# Fitting an antibody Fv to an AsnC/Lrp ligand-binding domain

The target was a transcription regulator AsnC/Lrp ligand binding domain-containing protein, modelled with this sequence: MVKSCILVNCKLLKTKKVVDLAKKQPGVKQVFPVHGRWDIAISTDDLDLKSIAEIGMTIYKAEGVEIVETLVGYPEG

The starting binder was an antibody Fv: VH: QVQLVQSGAEVKKPGSSVKVSCKASGGSFSNKIYHWVRQAPGQGLEWMGGILPVRGSTDYNQRFKGRVTITADESTSTAYMELSSLRSEDTAVYYCARGGDSLRLYALLAYWGQGTLVTVSS VL: DIVMTQTPLSLSVTPGQPASISCRSSQSLLDSFDNNNLHWYLQKPGQSPQLLIYFASNRASGVPDRFSGSGSGTDFTLKISRVEAEDVGVYYCMQNYETPYTFGQGTKLEIK

Backbone model:
């Protein structure tokens, strides 16, 4: 079980619908629309890697999503 | 104070192209969305598309697909809209508009340019 | 595309009297943050449009409190409690729930 942060770029003005989708995914903790290099930042609960990948893939397949980058946390040591 | 100053009126022949400029001042340029909206004489408003300069990302109303190109020049704080293959139906006032400064207003048409009349006539 | 329908298309009002403009969308404009993505613009004669109301009910900066917006989902209303001469122009509702952004046909407000 690890924490993750999923960063998303969208086609211009498609962010709202992608946020709506992301908020519905099991294991998503918070969804932040942001200004900057990325359009959306997503934090997840502690999950296994398969569950994190499934969230990322579901978002990647959404209309208007251009880039998904998943940052997997280190186990606390 | 935010200002959007557009280029002057143009008269064009059918089949040609027009490029309208929108120079922004009074805030950062690159991290705002710039929209283009047109209004034919005596008619309503029609959204054409927009650009986020920091990424060069665009979105277009598919009604204009293939004829509209929206660009931005960060060095001059200027957004551009080019409409090609002009027809008489393209006679309109063309407005640029910018999103607001808060998260809630980011994707809206909060500030407007003065408009540019483009007349397409043989 | 989301169709925005305004009624009436024209309105003639005695100064000091109220005015009401309706806007309907072909689908719900309510998002997952419970915001209604419906906005109102005023275009005064010879001027560019200006933002009047955003997210159905929030007045933009500098807009007098005689303007109010209400509604949710698909049915929205702009009200002017007491019409003044400076309120003449064309009022447009606009949705930005999805692209393309779309406007209503406009409602022309005149003083009689």
């Amino acid at each position: 079980m690890v924490k993750s942060c999923i960063l998303v770029n969208c086609k211009l003005l498609k962010t709202k619908k992608v946020v709506d989708l992301a908020k519905k995914q099991p294991g998503v903790k918070q969804v932040f629309p942001v200004h900057g290099r990325w359009d959306i930042a997503i934090s997840t609960d502690d999950l296994d890697l398969k569950s994190i990948a499934e969230i990322g893939m579901t978002i990647y397949k959404a209309e208007g999503v251009e880039i998904v980058e998943t940052l997997v946390g280190y186990p606390e040591g | 104070q935010v200002q959007l100053v557009q280029s002057g009126a143009e008269v064009k022949k059918p089949g040609s192209s027009v490029k309208v400029s929108c120079k922004a001042s009074g805030g950062s340029f690159s991290n705002k969305i710039y929209h283009w909206v047109r209004q034919a004489p005596g008619q309503g408003l029609e959204w054409m598309g927009g650009i986020l300069p920091v990424r060069g990302s665009t979105d277009y109303n598919q009604r204009f697909k293939g004829r509209v190109t929206i660009t931005a020049d960060e060095s001059t704080s200027t957004a551009y809209m080019e409409l090609s293959s002009l027809r008489s139906e393209d006679t309109a006032v063309y407005y640029c508009a910018r999103g607001g400064d808060s998260l809630r207003l980011y994707a809206l048409l909060a500030y407007w340019g003065q408009g540019t009349l483009v007349t397409v006539s043989s | 595309d989301i169709v925005m329908t305004q009624t009436p298309l024209s309105l003639s009002v005695t100064p000091g009297q109220p005015a009401s403009i309706s806007c309907r969308s072909s689908q719900s404009l309510l998002d997952s943050f419970d915001n209604n993505n419906l906005h109102w613009y005023l275009q005064k004669p010879g001027q560019s449009p200006q933002l009047l109301i955003y997210f159905a009910s929030n007045r933009a900066s500098g807009v007098p409190d005689r303007f109010s917006g209400s509604g949710s989902g698909t049915d929205f209303t702009l009200k002017i409690s007491r019409v003044e001469a400076e309120d003449v122009g064309v009022y447009y509702c606009m949705q930005n729930y999805e692209t393309p952004y779309t406007f209503g046909q406009g409602t022309k407000l005149e003083i009689k």

The site had a hydrophobic loop, target Leu12 and Leu13, leading into a helix that carried Lys14, Lys16, Lys17, Val19, Asp20, Lys23 and Lys24. A second target loop ran from His35 to Trp38, followed by Asp39 on a strand. At the start, the light chain faced the helix, the heavy chain faced the second loop, and both met the leucines.

All structures and binding outcomes here came from computation, not experiment. Residues are numbered sequentially along each chain, without an antibody numbering scheme.

## The heavy-chain loops and the target's two loops

The first mutant changed heavy-chain arginine 55 and tyrosine 106 to methionine. Arg55, in CDR-H2, had formed a salt bridge with target Asp39 and hydrogen bonds to the backbone of Gly36, Arg37 and Trp38. Tyr106, in CDR-H3, had rested against target His35.

The mutant ranked worse, so the starting design remained the reference, the best design so far. It could not be placed reliably on the target. Methionine lacks arginine's charge and hydrogen-bond donors, which was a plausible cause, although the two mutations were not separated.

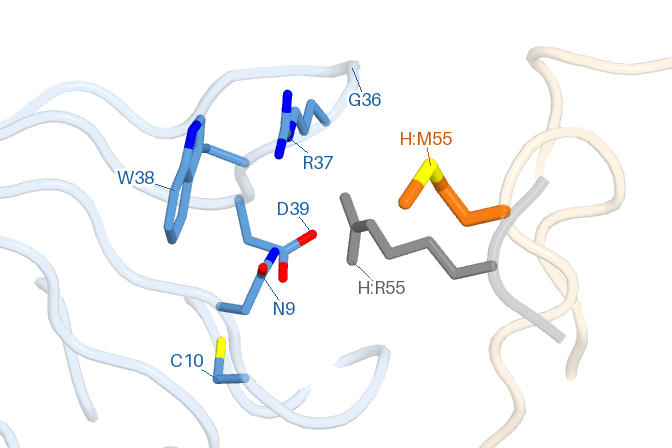
Heavy-chain arginine 55 to methionine near target Gly36 to Asp39, with the old side chain gray, the new one orange and target residues blue. In every panel, a dashed line is a polar contact in that particular model; a bond that most other predictions lack is treated as absent in the text.

Next came heavy-chain serine 57 to isoleucine and leucine 103 to threonine. Ser57, in CDR-H2, had grazed target Leu12, while Leu103, in CDR-H3, had lain against target His35.

The ranking hardly moved, and neither mutation was kept. Ile57 packed against target Leu12 and Thr103 still met target His35, but heavy-chain Arg55 lost its hydrogen bond to target Gly36. Small gains and losses may have cancelled.

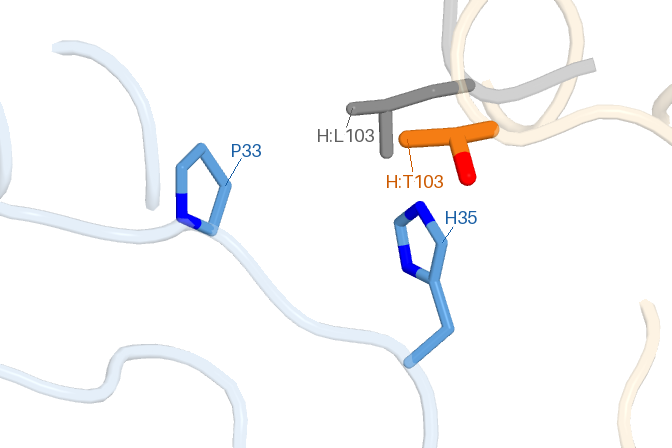
Heavy-chain leucine 103 to threonine beside target Pro33 and His35.

Heavy-chain aspartate 59 to glutamate lengthened a CDR-H2 side chain that had leaned on target Leu12.

This mutant was expected to be a stronger binder and became the reference. Glu59 kept that contact and added a salt bridge to target Lys14. The extra methylene probably brought the same negative charge within reach of the lysine.

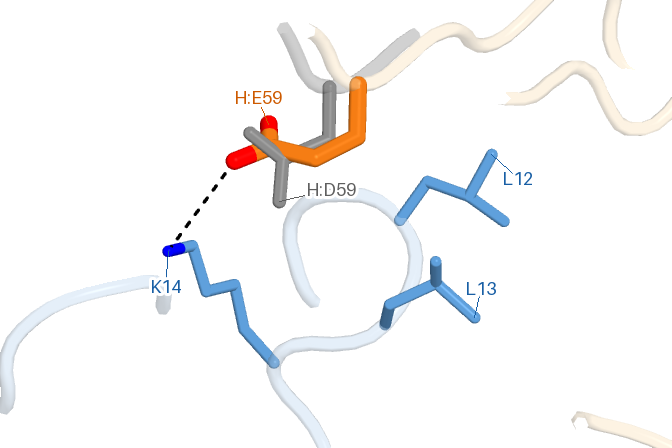
Heavy-chain aspartate 59 to glutamate with target Leu12, Leu13 and Lys14.

## Both chains around the leucine loop and helix

One mutant combined heavy-chain leucine 52 to isoleucine, heavy-chain arginine 55 to phenylalanine and light-chain asparagine 37 to aspartate. Leu52 had brushed target Leu12, and Arg55 had held target Asp39 and the backbone of Gly36 and Arg37. Asn37, in CDR-L1, had packed against target Lys16 and hydrogen-bonded to it.

By the model, this combination was far less likely to bind, and it was dropped. No dependable binding arrangement emerged. Phenylalanine could supply none of arginine's polar interactions, though the other mutations may have shared the blame.

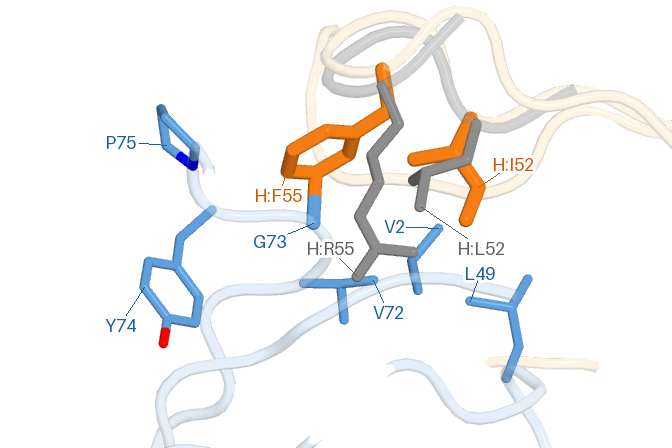
Heavy-chain arginine 55 to phenylalanine and leucine 52 to isoleucine, with the old binder laid onto the new pose and target Val2, Leu49 and Val72 to Pro75 drawn.

Heavy-chain isoleucine 51 to glutamine was paired with light-chain asparagine 96 to lysine. Both old residues had made only marginal contact, Ile51 in CDR-H2 with target Leu12 and Asn96 in CDR-L3 with target Lys16.

The pair ranked worse and was set aside. Its position on the target was uncertain, but a lysine facing target Lys16 could have been repelled, and glutamine might have disturbed the packing of CDR-H2.

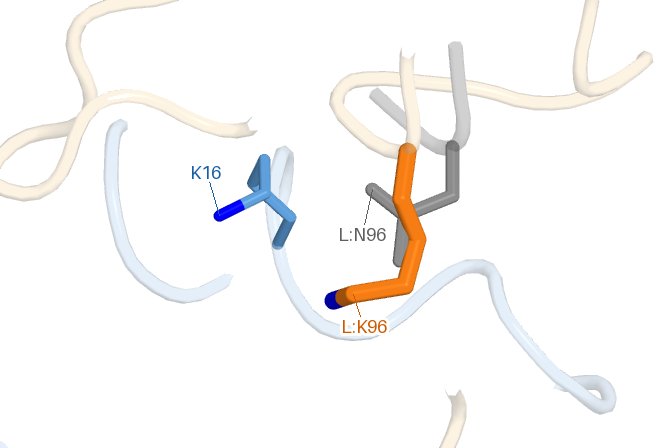
Light-chain asparagine 96 to lysine with target Lys16.

Heavy-chain threonine 58 to tryptophan put a large ring at a CDR-H2 position that had only skimmed target Leu12.

The mutant ranked about level with the reference, which stayed. Tryptophan made the same glancing contact, although heavy-chain Leu52 now settled against target Leu12. The added bulk presumably pointed away from the interface.

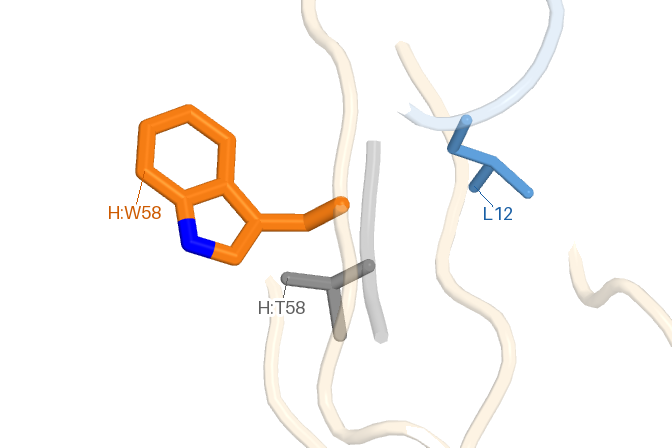
Heavy-chain threonine 58 to tryptophan near target Leu12.

Heavy-chain isoleucine 33 to leucine then came with heavy-chain glutamate 59 back to aspartate and light-chain serine 32 to glycine. Ile33, in CDR-H1, and Glu59 had both contacted target Leu12, with Glu59 also pairing with target Lys14. Ser32, in CDR-L1, had sat against target Asp20 and made hydrogen bonds to it and to Lys23.

A weaker binder was expected, and the reference stood. The model offered no trustworthy complex. Returning to aspartate undid an earlier gain and probably contributed, while the effects of leucine's different branching and glycine's flexibility could not be separated.

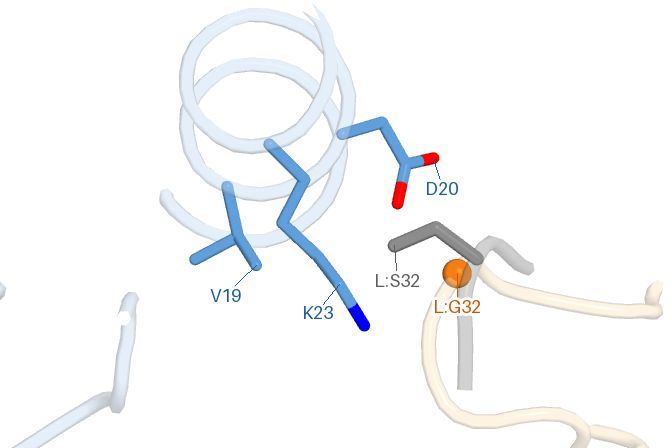
Light-chain serine 32 to glycine with target Val19, Asp20 and Lys23.

## Light-chain CDR-L3 and the start of the helix

Light-chain threonine 99 to leucine replaced a residue that had packed against target Leu13 and hydrogen-bonded to target Lys14.

The model judged this mutant less likely to bind, so threonine stayed. Without a reliable pose the reason was conjectural, but leucine has no hydroxyl and may have been too large for the space.

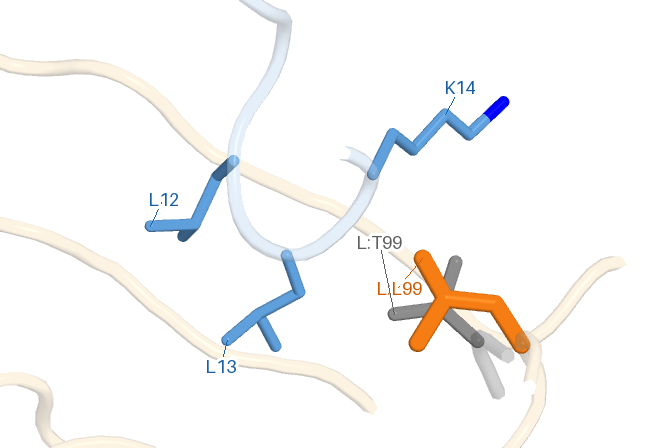
Light-chain threonine 99 to leucine with target Leu12, Leu13 and Lys14.

Light-chain asparagine 96 to aspartate altered the residue at the edge of contact with target Lys16.

It ranked better and was carried forward. Asp96 formed a salt bridge and a backbone hydrogen bond with that lysine, and heavy-chain Leu52 gained packing against target Leu12. Since aspartate and asparagine are nearly the same shape, charge was the likely reason. That also fitted the poorer mutant with lysine here.

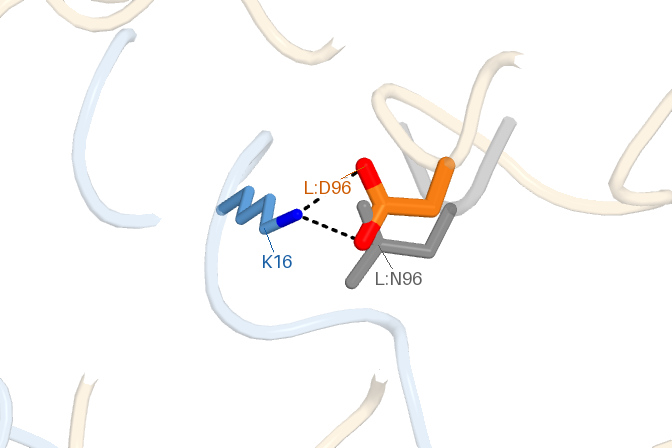
Light-chain asparagine 96 to aspartate with target Lys16.

## Heavy-chain CDR-H2 and its neighbours

Heavy-chain asparagine 31 to aspartate, in CDR-H1, accompanied heavy-chain valine 54 to serine, in CDR-H2. Neither old residue had touched the target consistently.

The mutant was more likely to bind, by the model, and became the reference. Neither new residue made a lasting contact either, so the contacts did not explain the gain.

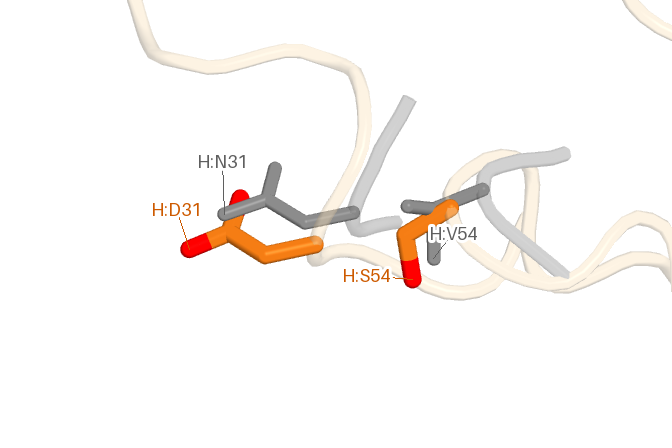
Heavy-chain asparagine 31 to aspartate and valine 54 to serine, with no target residue near enough to draw.

Heavy-chain arginine 55 to threonine was tried with light-chain phenylalanine 33 to valine and light-chain tyrosine 101 to histidine. Arg55 had still engaged target Gly36, Arg37 and Asp39. Phe33, in CDR-L1, had covered target Val19, Lys23 and Pro33, and Tyr101, in CDR-L3, had met target Leu13.

This mutant ranked far worse and was discarded. Thr55 had no stable hold on the target and Val33 only grazed target Lys23, while His101 preserved the contact with target Leu13. Backbone hydrogen bonds to target Lys16 and Lys23 also disappeared. Light-chain Asp96 regained a salt bridge to target Lys16 that had lapsed in the reference, and light-chain Tyr97 picked up target Lys17. The shortened side chains at heavy-chain 55 and light-chain 33 probably cost more than these contacts repaid.

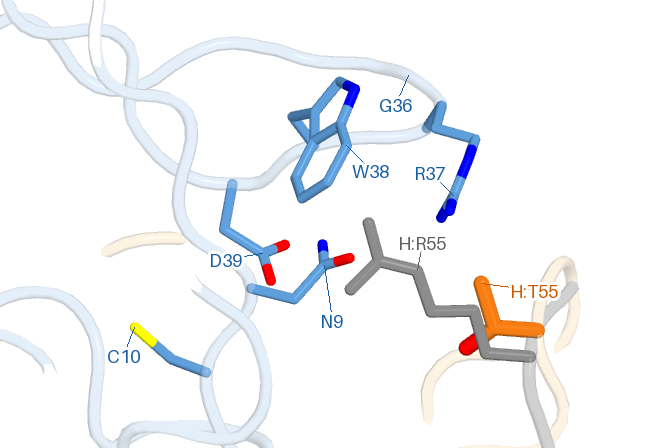
Heavy-chain arginine 55 to threonine with target Asn9, Cys10 and Gly36 to Asp39.

Heavy-chain glycine 50 to proline added a ring at the base of CDR-H2, where glycine had scarcely reached target Leu12.

Predicted binding was essentially unchanged, and glycine was retained. Pro50 contacted both target leucines, but heavy-chain Arg55 lost its hydrogen bonds to target Gly36 and Arg37, and heavy-chain Glu59 lost packing against target Leu13. Proline seemed to trade one set of contacts for another.

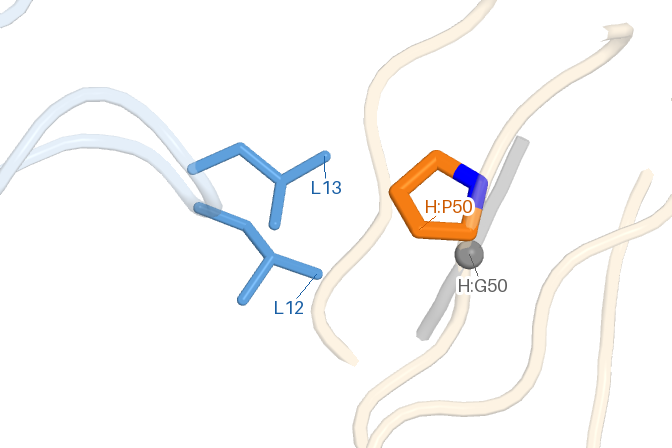
Heavy-chain glycine 50 to proline beside target Leu12 and Leu13.

## Light-chain CDR-L1 and heavy-chain CDR-H3

Heavy-chain alanine 107 to serine came with light-chain serine 32 to glutamate. Ala107 had made no persistent contact, whereas Ser32 had hydrogen-bonded to target Asp20 and met target Lys23 through packing and a backbone hydrogen bond.

The mutant was expected to be a weaker binder and was not kept. Glu32 lay along target Asp20, Lys23 and Lys24, with a backbone hydrogen bond to Asp20 but no salt bridge. Ser107 brushed target Leu13 and Lys16. Light-chain Glu98 gained packing against target Lys17, while heavy-chain Tyr106 came away from target Lys16. Either an unpaired glutamate or a disturbed CDR-H3 could have been responsible.

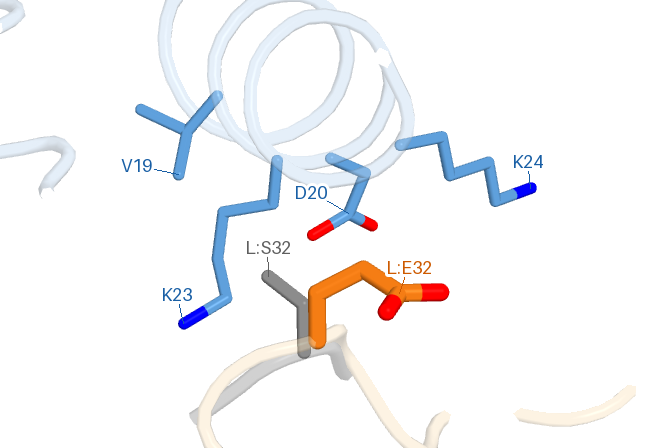
Light-chain serine 32 to glutamate with target Val19, Asp20, Lys23 and Lys24.

Light-chain aspartate 34 to glycine removed a CDR-L1 side chain that had no regular partner on the target.

It ranked much the same, leaving the reference in place. Gly34 was likewise out of contact, and light-chain Phe33 lost its packing against target Lys23. The aspartate apparently contributed little.

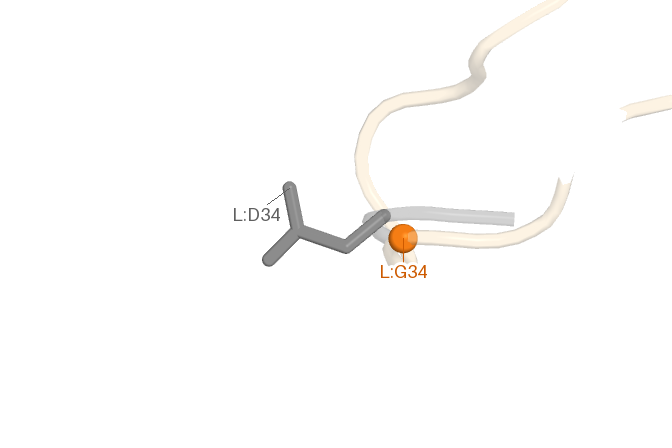
Light-chain aspartate 34 to glycine, with no target residue close enough to show.

Heavy-chain arginine 104 to proline was combined with light-chain serine 32 to glutamate and light-chain phenylalanine 33 to leucine. Arg104 had rested on target His35, Ser32 had engaged target Asp20 and Lys23, and Phe33 had spanned target Val19, Lys23 and Pro33.

The mutant ranked better, and all three mutations were kept. Glu32 made the same contacts as before, now with a salt bridge to target Lys24, and Leu33 retained all of phenylalanine's partners. Pro104 made no steady contact. Heavy-chain Tyr106 returned to target His35 and light-chain Asp96 paired with target Lys16. Against that, heavy-chain Leu105 lost contacts with target Thr15 and Lys16, heavy-chain Glu59 left target Leu13, and light-chain Asp31 approached the like-charged target Asp20. The Lys24 bridge may have helped, but Glu32 had also appeared in a poorer mutant, so any benefit probably depended on the accompanying mutations.

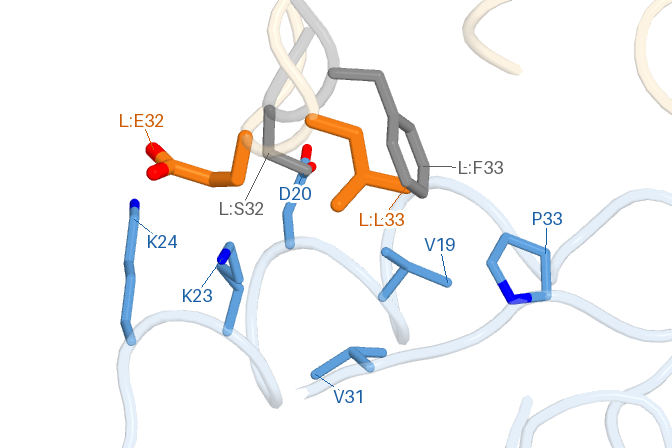
Light-chain serine 32 to glutamate and phenylalanine 33 to leucine with target Val19, Asp20, Lys23, Lys24 and Pro33.

## The whole interface

That last mutant was the best design overall: VH: QVQLVQSGAEVKKPGSSVKVSCKASGGSFSDKIYHWVRQAPGQGLEWMGGILPSRGSTEYNQRFKGRVTITADESTSTAYMELSSLRSEDTAVYYCARGGDSLPLYALLAYWGQGTLVTVSS VL: DIVMTQTPLSLSVTPGQPASISCRSSQSLLDELDNNNLHWYLQKPGQSPQLLIYFASNRASGVPDRFSGSGSGTDFTLKISRVEAEDVGVYYCMQDYETPYTFGQGTKLEIK

It carried heavy-chain Asp31, Ser54, Glu59 and Pro104, with light-chain Glu32, Leu33 and Asp96. It ranked far better than the start, and its interface was predicted with moderate confidence.

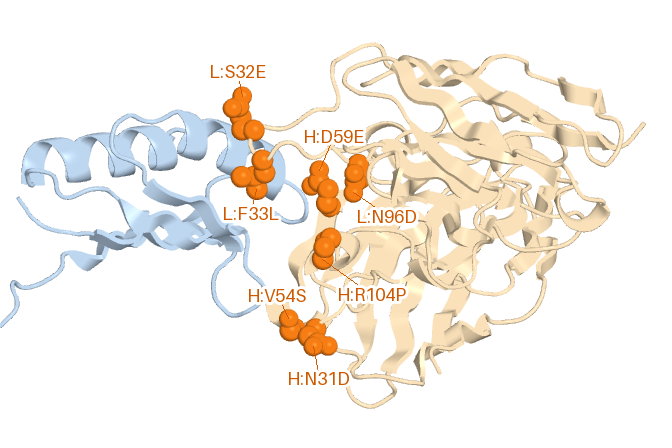
The final complex, with the target pale blue, the binder pale orange and side chains that differ from the start as orange spheres.

The predictions favored acidic side chains that could reach the target's helical lysines. The clearest cases, each tested alone, were heavy-chain Glu59 for target Lys14 and light-chain Asp96 for target Lys16. Light-chain Glu98 and Glu32 extended the pattern to target Lys17 and Lys24.

The favored design also enclosed the target leucines with heavy-chain Ile33, His35 and Trp47 and light-chain Tyr101, alongside a small polar threonine at light-chain 99. Heavy-chain Leu103 and Tyr106 covered target His35, and a hydrophobic residue as long as leucine or phenylalanine at light-chain 33 reached target Val19 and Pro33. Heavy-chain Arg55 supplied the long, positive side chain opposite target Asp39. Every mutant lacking it ranked worse, although it was never replaced alone.

The predictions thus argued against removing that arginine, placing a positive charge opposite target Lys16, or putting leucine at light-chain 99. Extra bulk at heavy-chain 50, 57 or 58 brought no predicted advantage, so matching the helix's charges looked more useful than adding packing around the leucines.